A binder for this site on the lasso peptide biosynthesis B2 protein of Nitrospira sp. must satisfy mixed chemistry: greasy side chains, strand backbone that can accept and donate hydrogen bonds, and polar loops, all side by side.

Target: MDKGARVIKKYGLAMYITMYMILIRLGLRWLQLPKLLHLLRSSTLAASENLLGIQQVSYYTDRLLKLFPYNAKGNCLPRSLILFVFAPRYGYRVKFHCGVRKCDAGLDGHAWLTRNGEPFLESHRQIMGMVKTFSFPQD

Starting minibinder, 79 residues: MSFKEMLEVLIIFKDSGKPRSKLELFAEFVKDDSYRIMLLIKLSDEDGDFVAYVDFDERLNKEDAEKVEKIIKELKNSD

Folding the sequences together gives this model.
């Protein structure tokens, strides 16, 4: 793959992720989260795992959300939903979770993904002590 | 999510005491002779920022179901 084709592929992916970021933010505004997750869920799973590919999606997602922050609590919800869309396309069947833990101001909330019961593109430290309050698909 | 954990989450959210805290209930609250409680709730802070989604669907005894119902009514009335 020459240098020009690689650059075009990178910008194409970034635009594709941006489109989903917009659709997901609209969906979060107008739809209930379970309905949105049903609409975003793909029944198809790529035949082989492509870790570098999904890591590249994660990288672009984090960059785009830094430019277009979702809210003051951070970007974990849209980030997790974007990765939920893309993971099956790279061979990863994932579950979406929300959870809380107690903090001085009341509750600290977070959204993340798991694969085979383990955090997916997420540090264990970020979810340590979380009580899962919502999962999709349900167990 | 256990009943005890769910109840603690709701109580902490209620007791955080912010007048603009929001509860967006978009699941059915069902109580019958078996006292099945079905909840899907979005919890938000006073700025409207996401805190949590709560998904709970369990059979409870009468006493526990009434505790949940009371807390949900209090949260809805304080919006």
């Amino acid at each position: 793959m020459d240098k020009g084709a690689r650059v075009i592929k990178k910008y194409g992916l970034a635009m594709y992720i941006t489109m989903y970021m917009i659709l997901i933010r609209l969906g979060l505004r107008w739809l209930q989260l379970p309905k949105l997750l049903h609409l975003l869920r793909s029944s198809t799973l790529a035949a082989s795992e492509n870790l570098l590919g999904i890591q590249q999606v994660s990288y672009y997602t984090d960059r785009l959300l830094k430019l277009f922050p979702y809210n003051a609590k951070g970007n974990c919800l849209p980030r997790s939903l974007i990765l939920f869309v893309f993971a099956p396309r790279y061979g990863y069947r994932v579950k979406f979770h929300c959870g809380v833990r107690k903090c001085d101001a009341g509750l600290d909330g977070h959204a993340w993904l798991t694969r085979n019961g383990e955090p997916f593109l997420e540090s264990h430290r970020q979810i340590m002590g979380m009580v899962k309050t919502f999962s999709f698909p349900q167990d | 999510m256990s009943f005890k954990e769910m109840l603690e989450v709701l109580i902490i959210f209620k007791d955080s005491g912010k007048p603009r805290s929001k509860l967006e209930l978009f699941a059915e609250f069902v109580k019958d002779d078996s006292y099945r409680i079905m909840l899907l709730i979005k919890l938000s802070d006073e700025d409207g920022d996401f805190v949590a989604y709560v998904d709970f669907d369990e059979r409870l005894n009468k006493e526990d179901a009434e505790k949940v119902e009371k807390i949900i009514k209090e949260l809805k009335n304080s919006d």

Every structure and outcome here comes from prediction, and none from measurement. Each mutant changes one binder residue in the working design, the best so far.

## Mutant 1

Problem: Do the predictions favor making Ala52 to Phe?

Solution: No, predicted binding falls sharply. Ala52, in the binder's third strand, only grazes the target's Val100 and Thr133. With Phe, no reliable complex emerges, suggesting too little room for a ring.

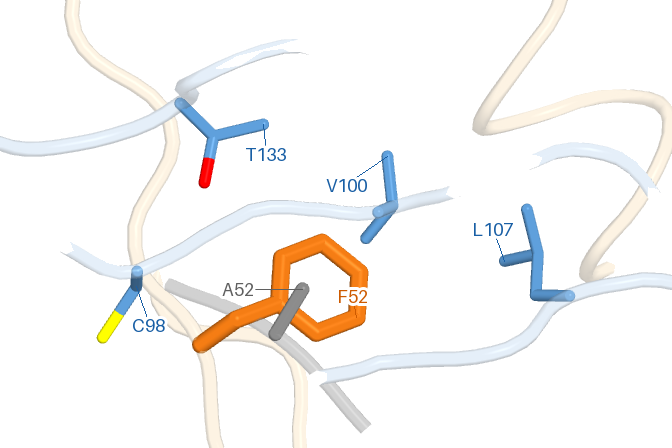
Ala52 to Phe near target Cys98, Val100, Leu107 and Thr133, with the old side chain gray, the new one orange and target residues blue. Only one of the repeated predictions is pictured each time, with dashes for its possible hydrogen bonds; the text counts only contacts that most of the models share.

## Mutant 2

Problem: Would Lys18 to Leu hurt the binder's modelled grip?

Solution: Yes, it weakens the modelled grip greatly. Lys18 sits in a loop without lasting target contact, yet the Leu mutant has no convincing placement. The contacts do not explain this.

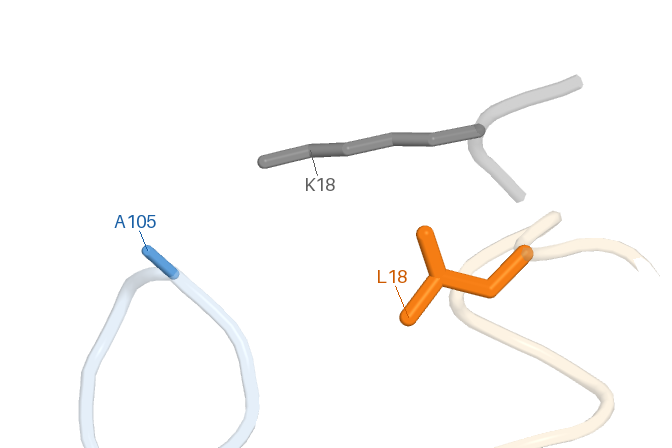
Lys18 to Leu, overlaid on the earlier pose, near target Ala105.

## Mutant 3

Problem: Does Lys18 to Met raise predicted binding?

Solution: It doesn't; it lowers it steeply, again without a dependable pose. Met is long and flexible like Lys but uncharged like Leu, so this loop may need charge or polarity for its own conformation.

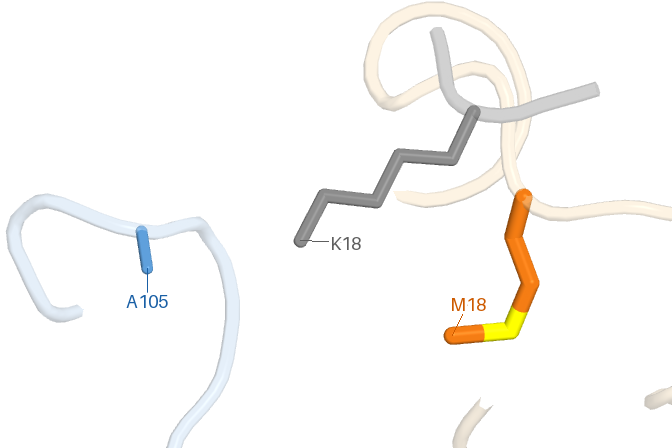
Lys18 to Met, overlaid on the earlier pose, near target Ala105.

## Mutant 4

Problem: How does Val51 to Ile affect the bound state?

Solution: The modelled bound state is stabilised, and this mutant becomes the working design. In the third strand, Val51 rests against the target's Leu107. Ile lightly brushes that residue and the target's Gly99, Val100, Gly109 and His110. It keeps the branching that suits a strand, and its extra carbon may fill the space better.

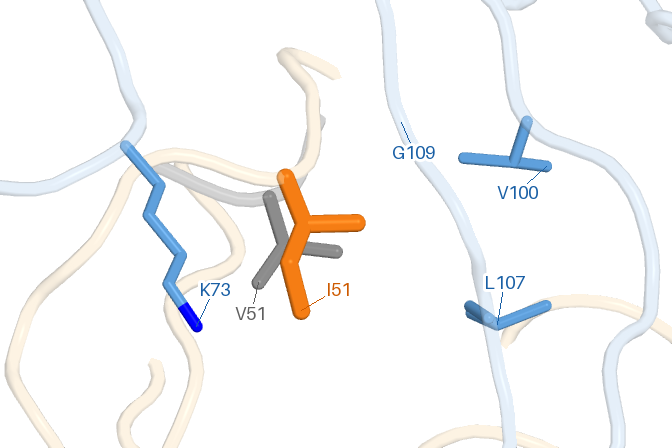
Val51 to Ile among target Lys73, Val100, Leu107 and Gly109.

## Mutant 5

Problem: Does Phe50 to His compromise predicted binding?

Solution: Yes, severely. Phe50, in the loop before the third strand, lies against the target's Cys76, Leu77 and Cys98. His yields no trustworthy pose, probably because a smaller, polar ring suits these nonpolar neighbours poorly.

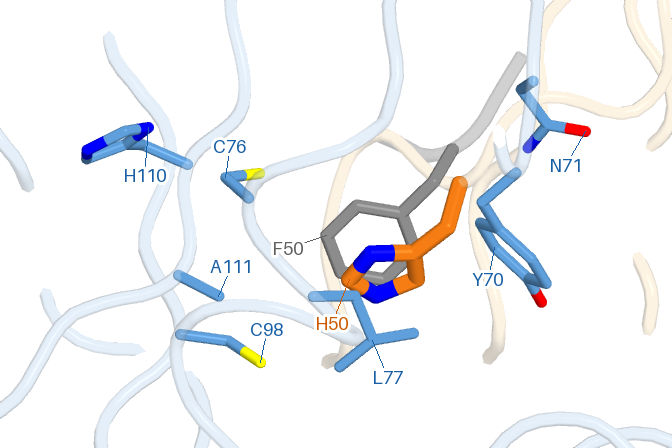
Phe50 to His, overlaid on the earlier pose, near target Cys76, Leu77 and Cys98.

## Mutant 6

Problem: Should we expect Asp49 to Asn to leave binding intact, or change it?

Solution: Expect it to stay about the same. Both side chains at this loop position rest on the target's Asn71, and Asn adds a hydrogen bond to the backbone of target Ala72 without evident benefit. The negative charge seems dispensable here, but the working design keeps Asp.

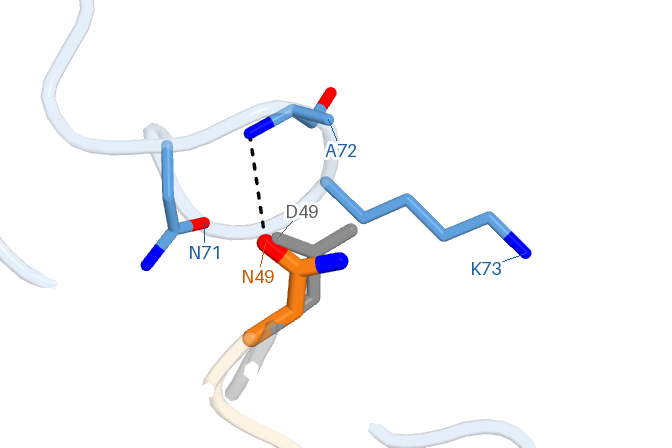
Asp49 to Asn beside target Asn71, Ala72 and Lys73.

## Mutant 7

Problem: With Ile51 now in place, is Ala52 to Phe worth making?

Solution: No, predicted binding again drops heavily. Ala52 skims the target's Gly99, Val100 and Thr133, while Phe leaves no credible complex. The repeat supports the inference that light contact can conceal a tight space.

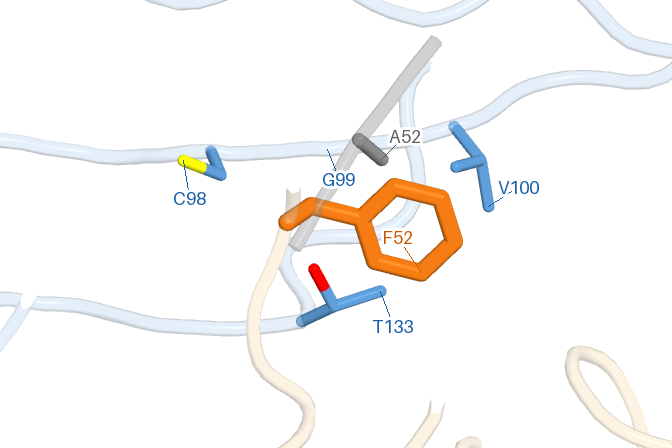
Ala52 to Phe near target Cys98, Gly99, Val100 and Thr133.

## Mutant 8

Problem: Would Ser21 to Tyr hurt the modelled hold on the target?

Solution: Yes, it weakens the modelled hold greatly. Ser21, in the first strand, has no persistent target contact. Tyr leans on the target's Leu107 and hydrogen-bonds to its backbone. However, binder Ile12 loses target Lys102 and Gly106, and binder Phe26 loses target Gln32. The ring apparently makes its contacts by displacing others.

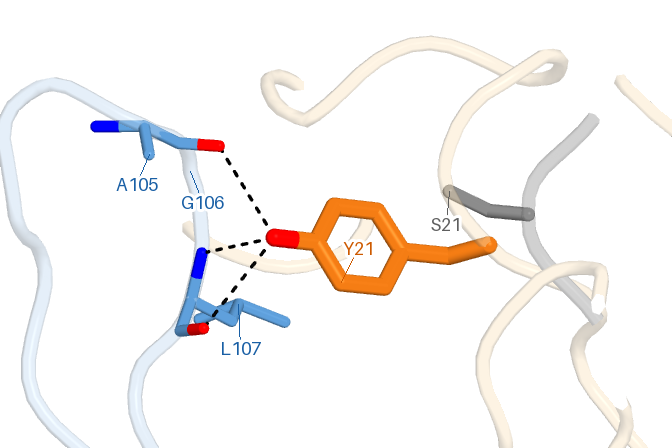
Ser21 to Tyr beside target Ala105, Gly106 and Leu107.

## Mutant 9

Problem: Does Asp55 to Gly raise predicted binding?

Solution: It does, by a wide margin, making this the working design. At this third-strand position, Gly gives up Asp's contact with target Phe134 but keeps the backbone-to-backbone hydrogen bond with target Thr133.

Elsewhere, binder Glu24 now sits against target Gln32, bonds to it through backbone, and hydrogen-bonds to the backbone of target Leu33. Binder Glu5 and Phe26 let go of target Val131 and Gln32, respectively. Removing a charged side chain from beside an aromatic ring, or freeing the backbone, may let the binder settle better.

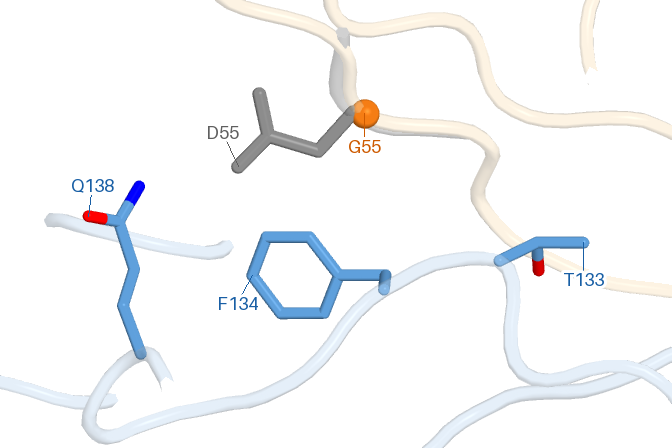
Asp55 to Gly near target Thr133, Phe134 and Gln138.

## Mutant 10

Problem: How does Ile51 to Val now affect the bound state?

Solution: The modelled bound state is strongly destabilised. In the working design, Ile51 shares a backbone hydrogen bond with the target's His110. Val loses it, merely skirting the target's Gly99, Leu107, Gly109 and His110. Both residues have the same backbone groups, so the longer side chain presumably helps position the strand.

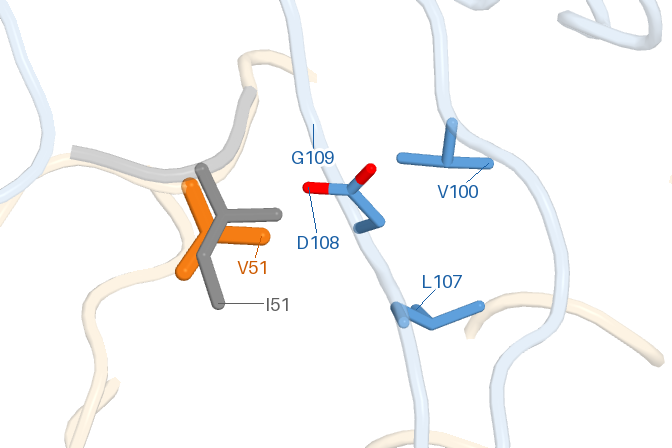
Ile51 to Val among target Val100, Leu107, Asp108 and Gly109.

## Mutant 11

Problem: Does Met1 to Leu compromise computed binding?

Solution: Yes, markedly. Either residue at the binder's N-terminus lies against target Thr133, so local contacts do not explain the loss. Elsewhere, binder Lys42 loses its hydrogen bond to target Tyr70, and binder Asp49 leaves target Ala72, which may reflect a shift of the whole binder.

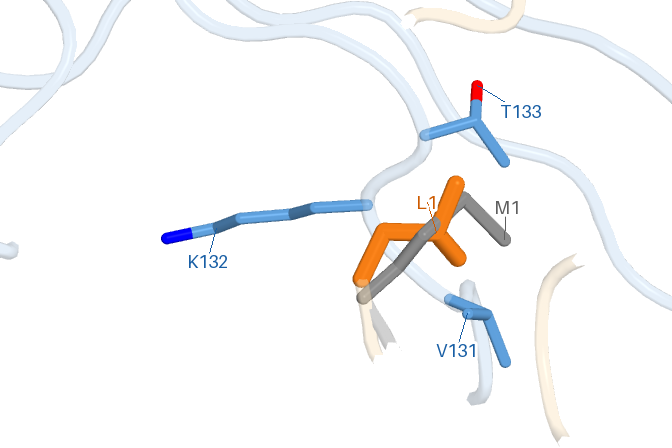
Met1 to Leu beside target Val131, Lys132 and Thr133.

## Mutant 12

Problem: Should we expect Ile51 to Thr to preserve binding, or alter it?

Solution: Expect a large change for the worse. Where Ile bonds to the backbone of target His110, Thr gives no well-defined complex. Thr is branched too, but shorter and polar. Together with Val, it suggests that this position needs Ile's nonpolar bulk as well as its branching.

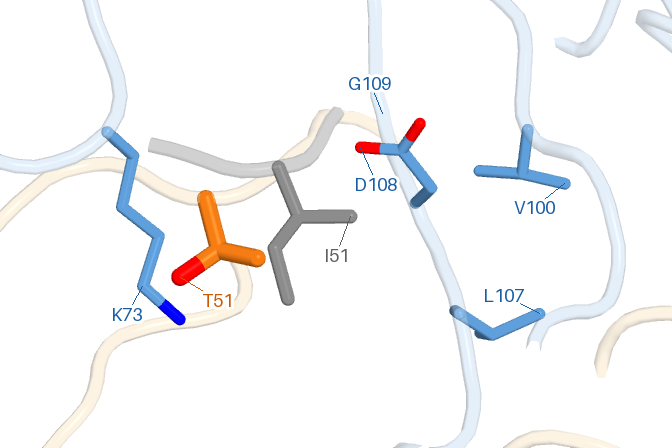
Ile51 to Thr, overlaid or in place, near target Val100, Leu107 and Gly109.

## Mutant 13

Problem: Does Lys22 to Asn deserve priority?

Solution: No, predicted binding falls a long way. Lys22, in the first strand, just reaches the target's Arg29, whereas Asn makes no lasting contact. The backbone hydrogen bond between binder Glu24 and target Gln32 also disappears. Asn generally favors strands less than Lys does, so it may disturb this one.

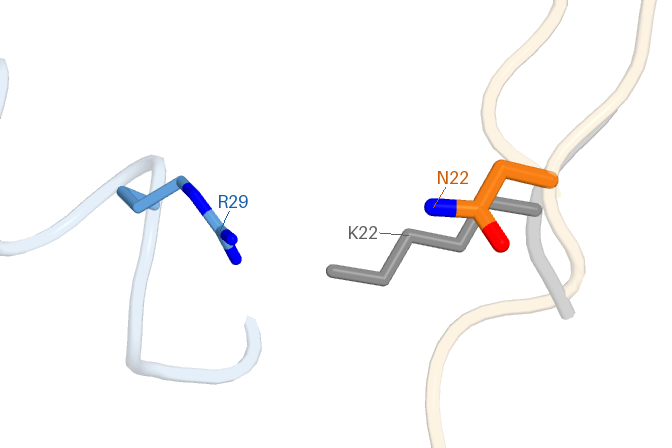
Lys22 to Asn near target Arg29.

## Mutant 14

Problem: Would Glu24 to Arg hurt the predicted grip?

Solution: Yes, it loosens the predicted grip greatly. Glu24 ties the first strand to target Gln32 and the backbone of target Leu33, while Arg holds neither. Binder Leu40 picks up target Gln32, but binder Phe50 loses target Ala111. A carboxylate can accept a hydrogen bond from a backbone NH and Arg's side chain cannot, which probably contributes.

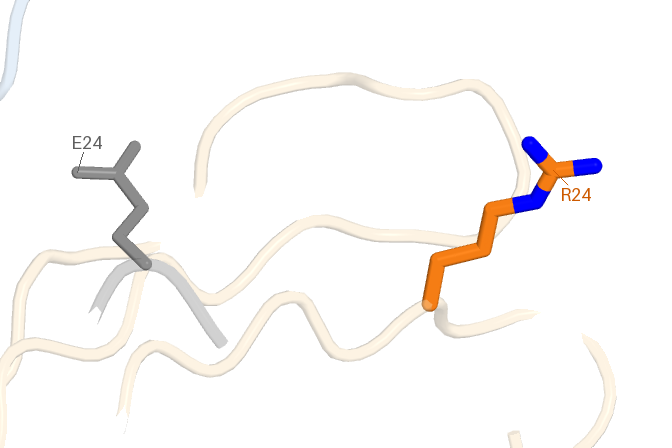
Glu24 to Arg, with the old binder overlaid on the new pose and no target residue close enough to draw.

## Mutant 15

Problem: Does Asp49 to Ser raise computed binding?

Solution: It doesn't; it lowers it, though less drastically. Asp49 now lies along the target's Asn71, Ala72 and Lys73 and hydrogen-bonds to the backbone of Lys73. Ser only rests on Lys73, and binder Lys42 loses its bond to target Tyr70. Since Asn was tolerated in an earlier working design, reach and hydrogen bonding may matter more than charge.

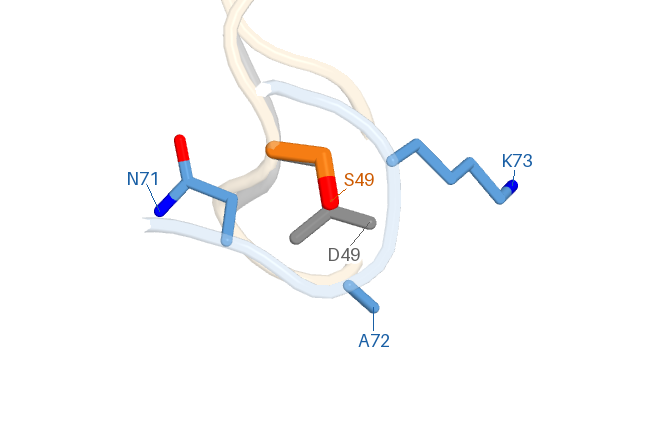
Asp49 to Ser beside target Asn71, Ala72 and Lys73.

## Mutant 16

Problem: How does Leu40 to Ala affect the bound state?

Solution: The modelled bound state is greatly destabilised. From the second strand, Leu40 spans the target's Pro34 and Phe134, but Ala reaches only Pro34. Binder Glu24 and Asp49 also lose backbone-mediated bonds to target Gln32 and Lys73, respectively, and binder Phe50 leaves target Ala111. Leu's bulk seems to brace the wider interface.

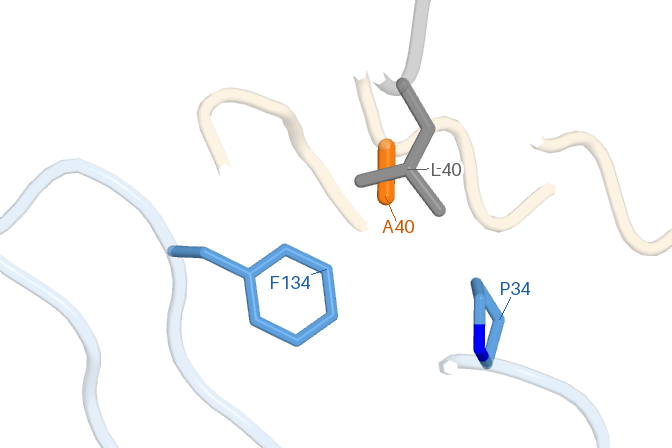
Leu40 to Ala beside target Pro34 and Phe134.

## What the target wants

The best design carries Val51 to Ile and Asp55 to Gly. It is predicted to bind far better than the start, with a confidently modelled interface.

Final sequence: MSFKEMLEVLIIFKDSGKPRSKLELFAEFVKDDSYRIMLLIKLSDEDGDFIAYVGFDERLNKEDAEKVEKIIKELKNSD

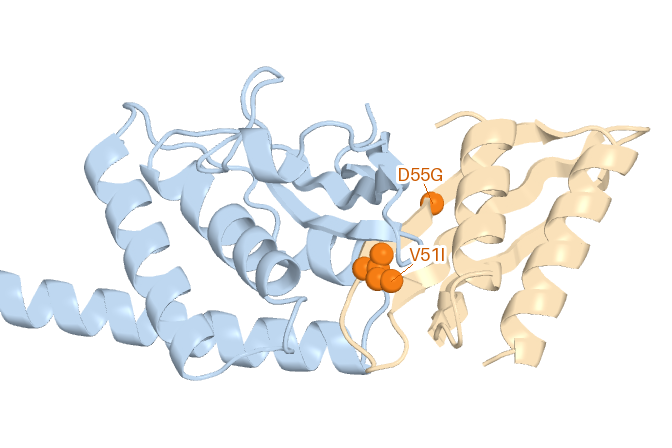
The final complex, with the target pale blue, the binder pale orange and the changed positions, Ile51 and Gly55, as orange spheres.

The predictions favor a third strand anchored through its backbone, with binder Ile51 bonded to target His110 and binder Tyr53 and Gly55 to target Thr133. They prefer Ile at 51, small Ala at 52 and Gly over Asp at 55.

Around that strand they favor nonpolar bulk: binder Phe50 against target Cys76, Leu77 and Ala111, and binder Leu40 across target Pro34 and Phe134. The binder's Val9, Ile12 and Phe13 cover the target's Val100 and Leu107 patch, though they were never varied.

At the polar margins, the models favor Glu at binder position 24, facing target Gln32 and Leu33, and Asp or possibly Asn at 49, along the target's Asn71 to Lys73 loop. Binder Lys42 bonds to target Tyr70 and binder Asp45 forms a salt bridge with target Lys73, both also untested.

The predictions discourage large rings at binder positions 21 and 52, polar replacements at 50 and 51, shortening at 40, 49 and 51, and charge reversal at 24. They also favor keeping the binder's Met1, Lys18 and Lys22, even though their own contacts reveal little about why.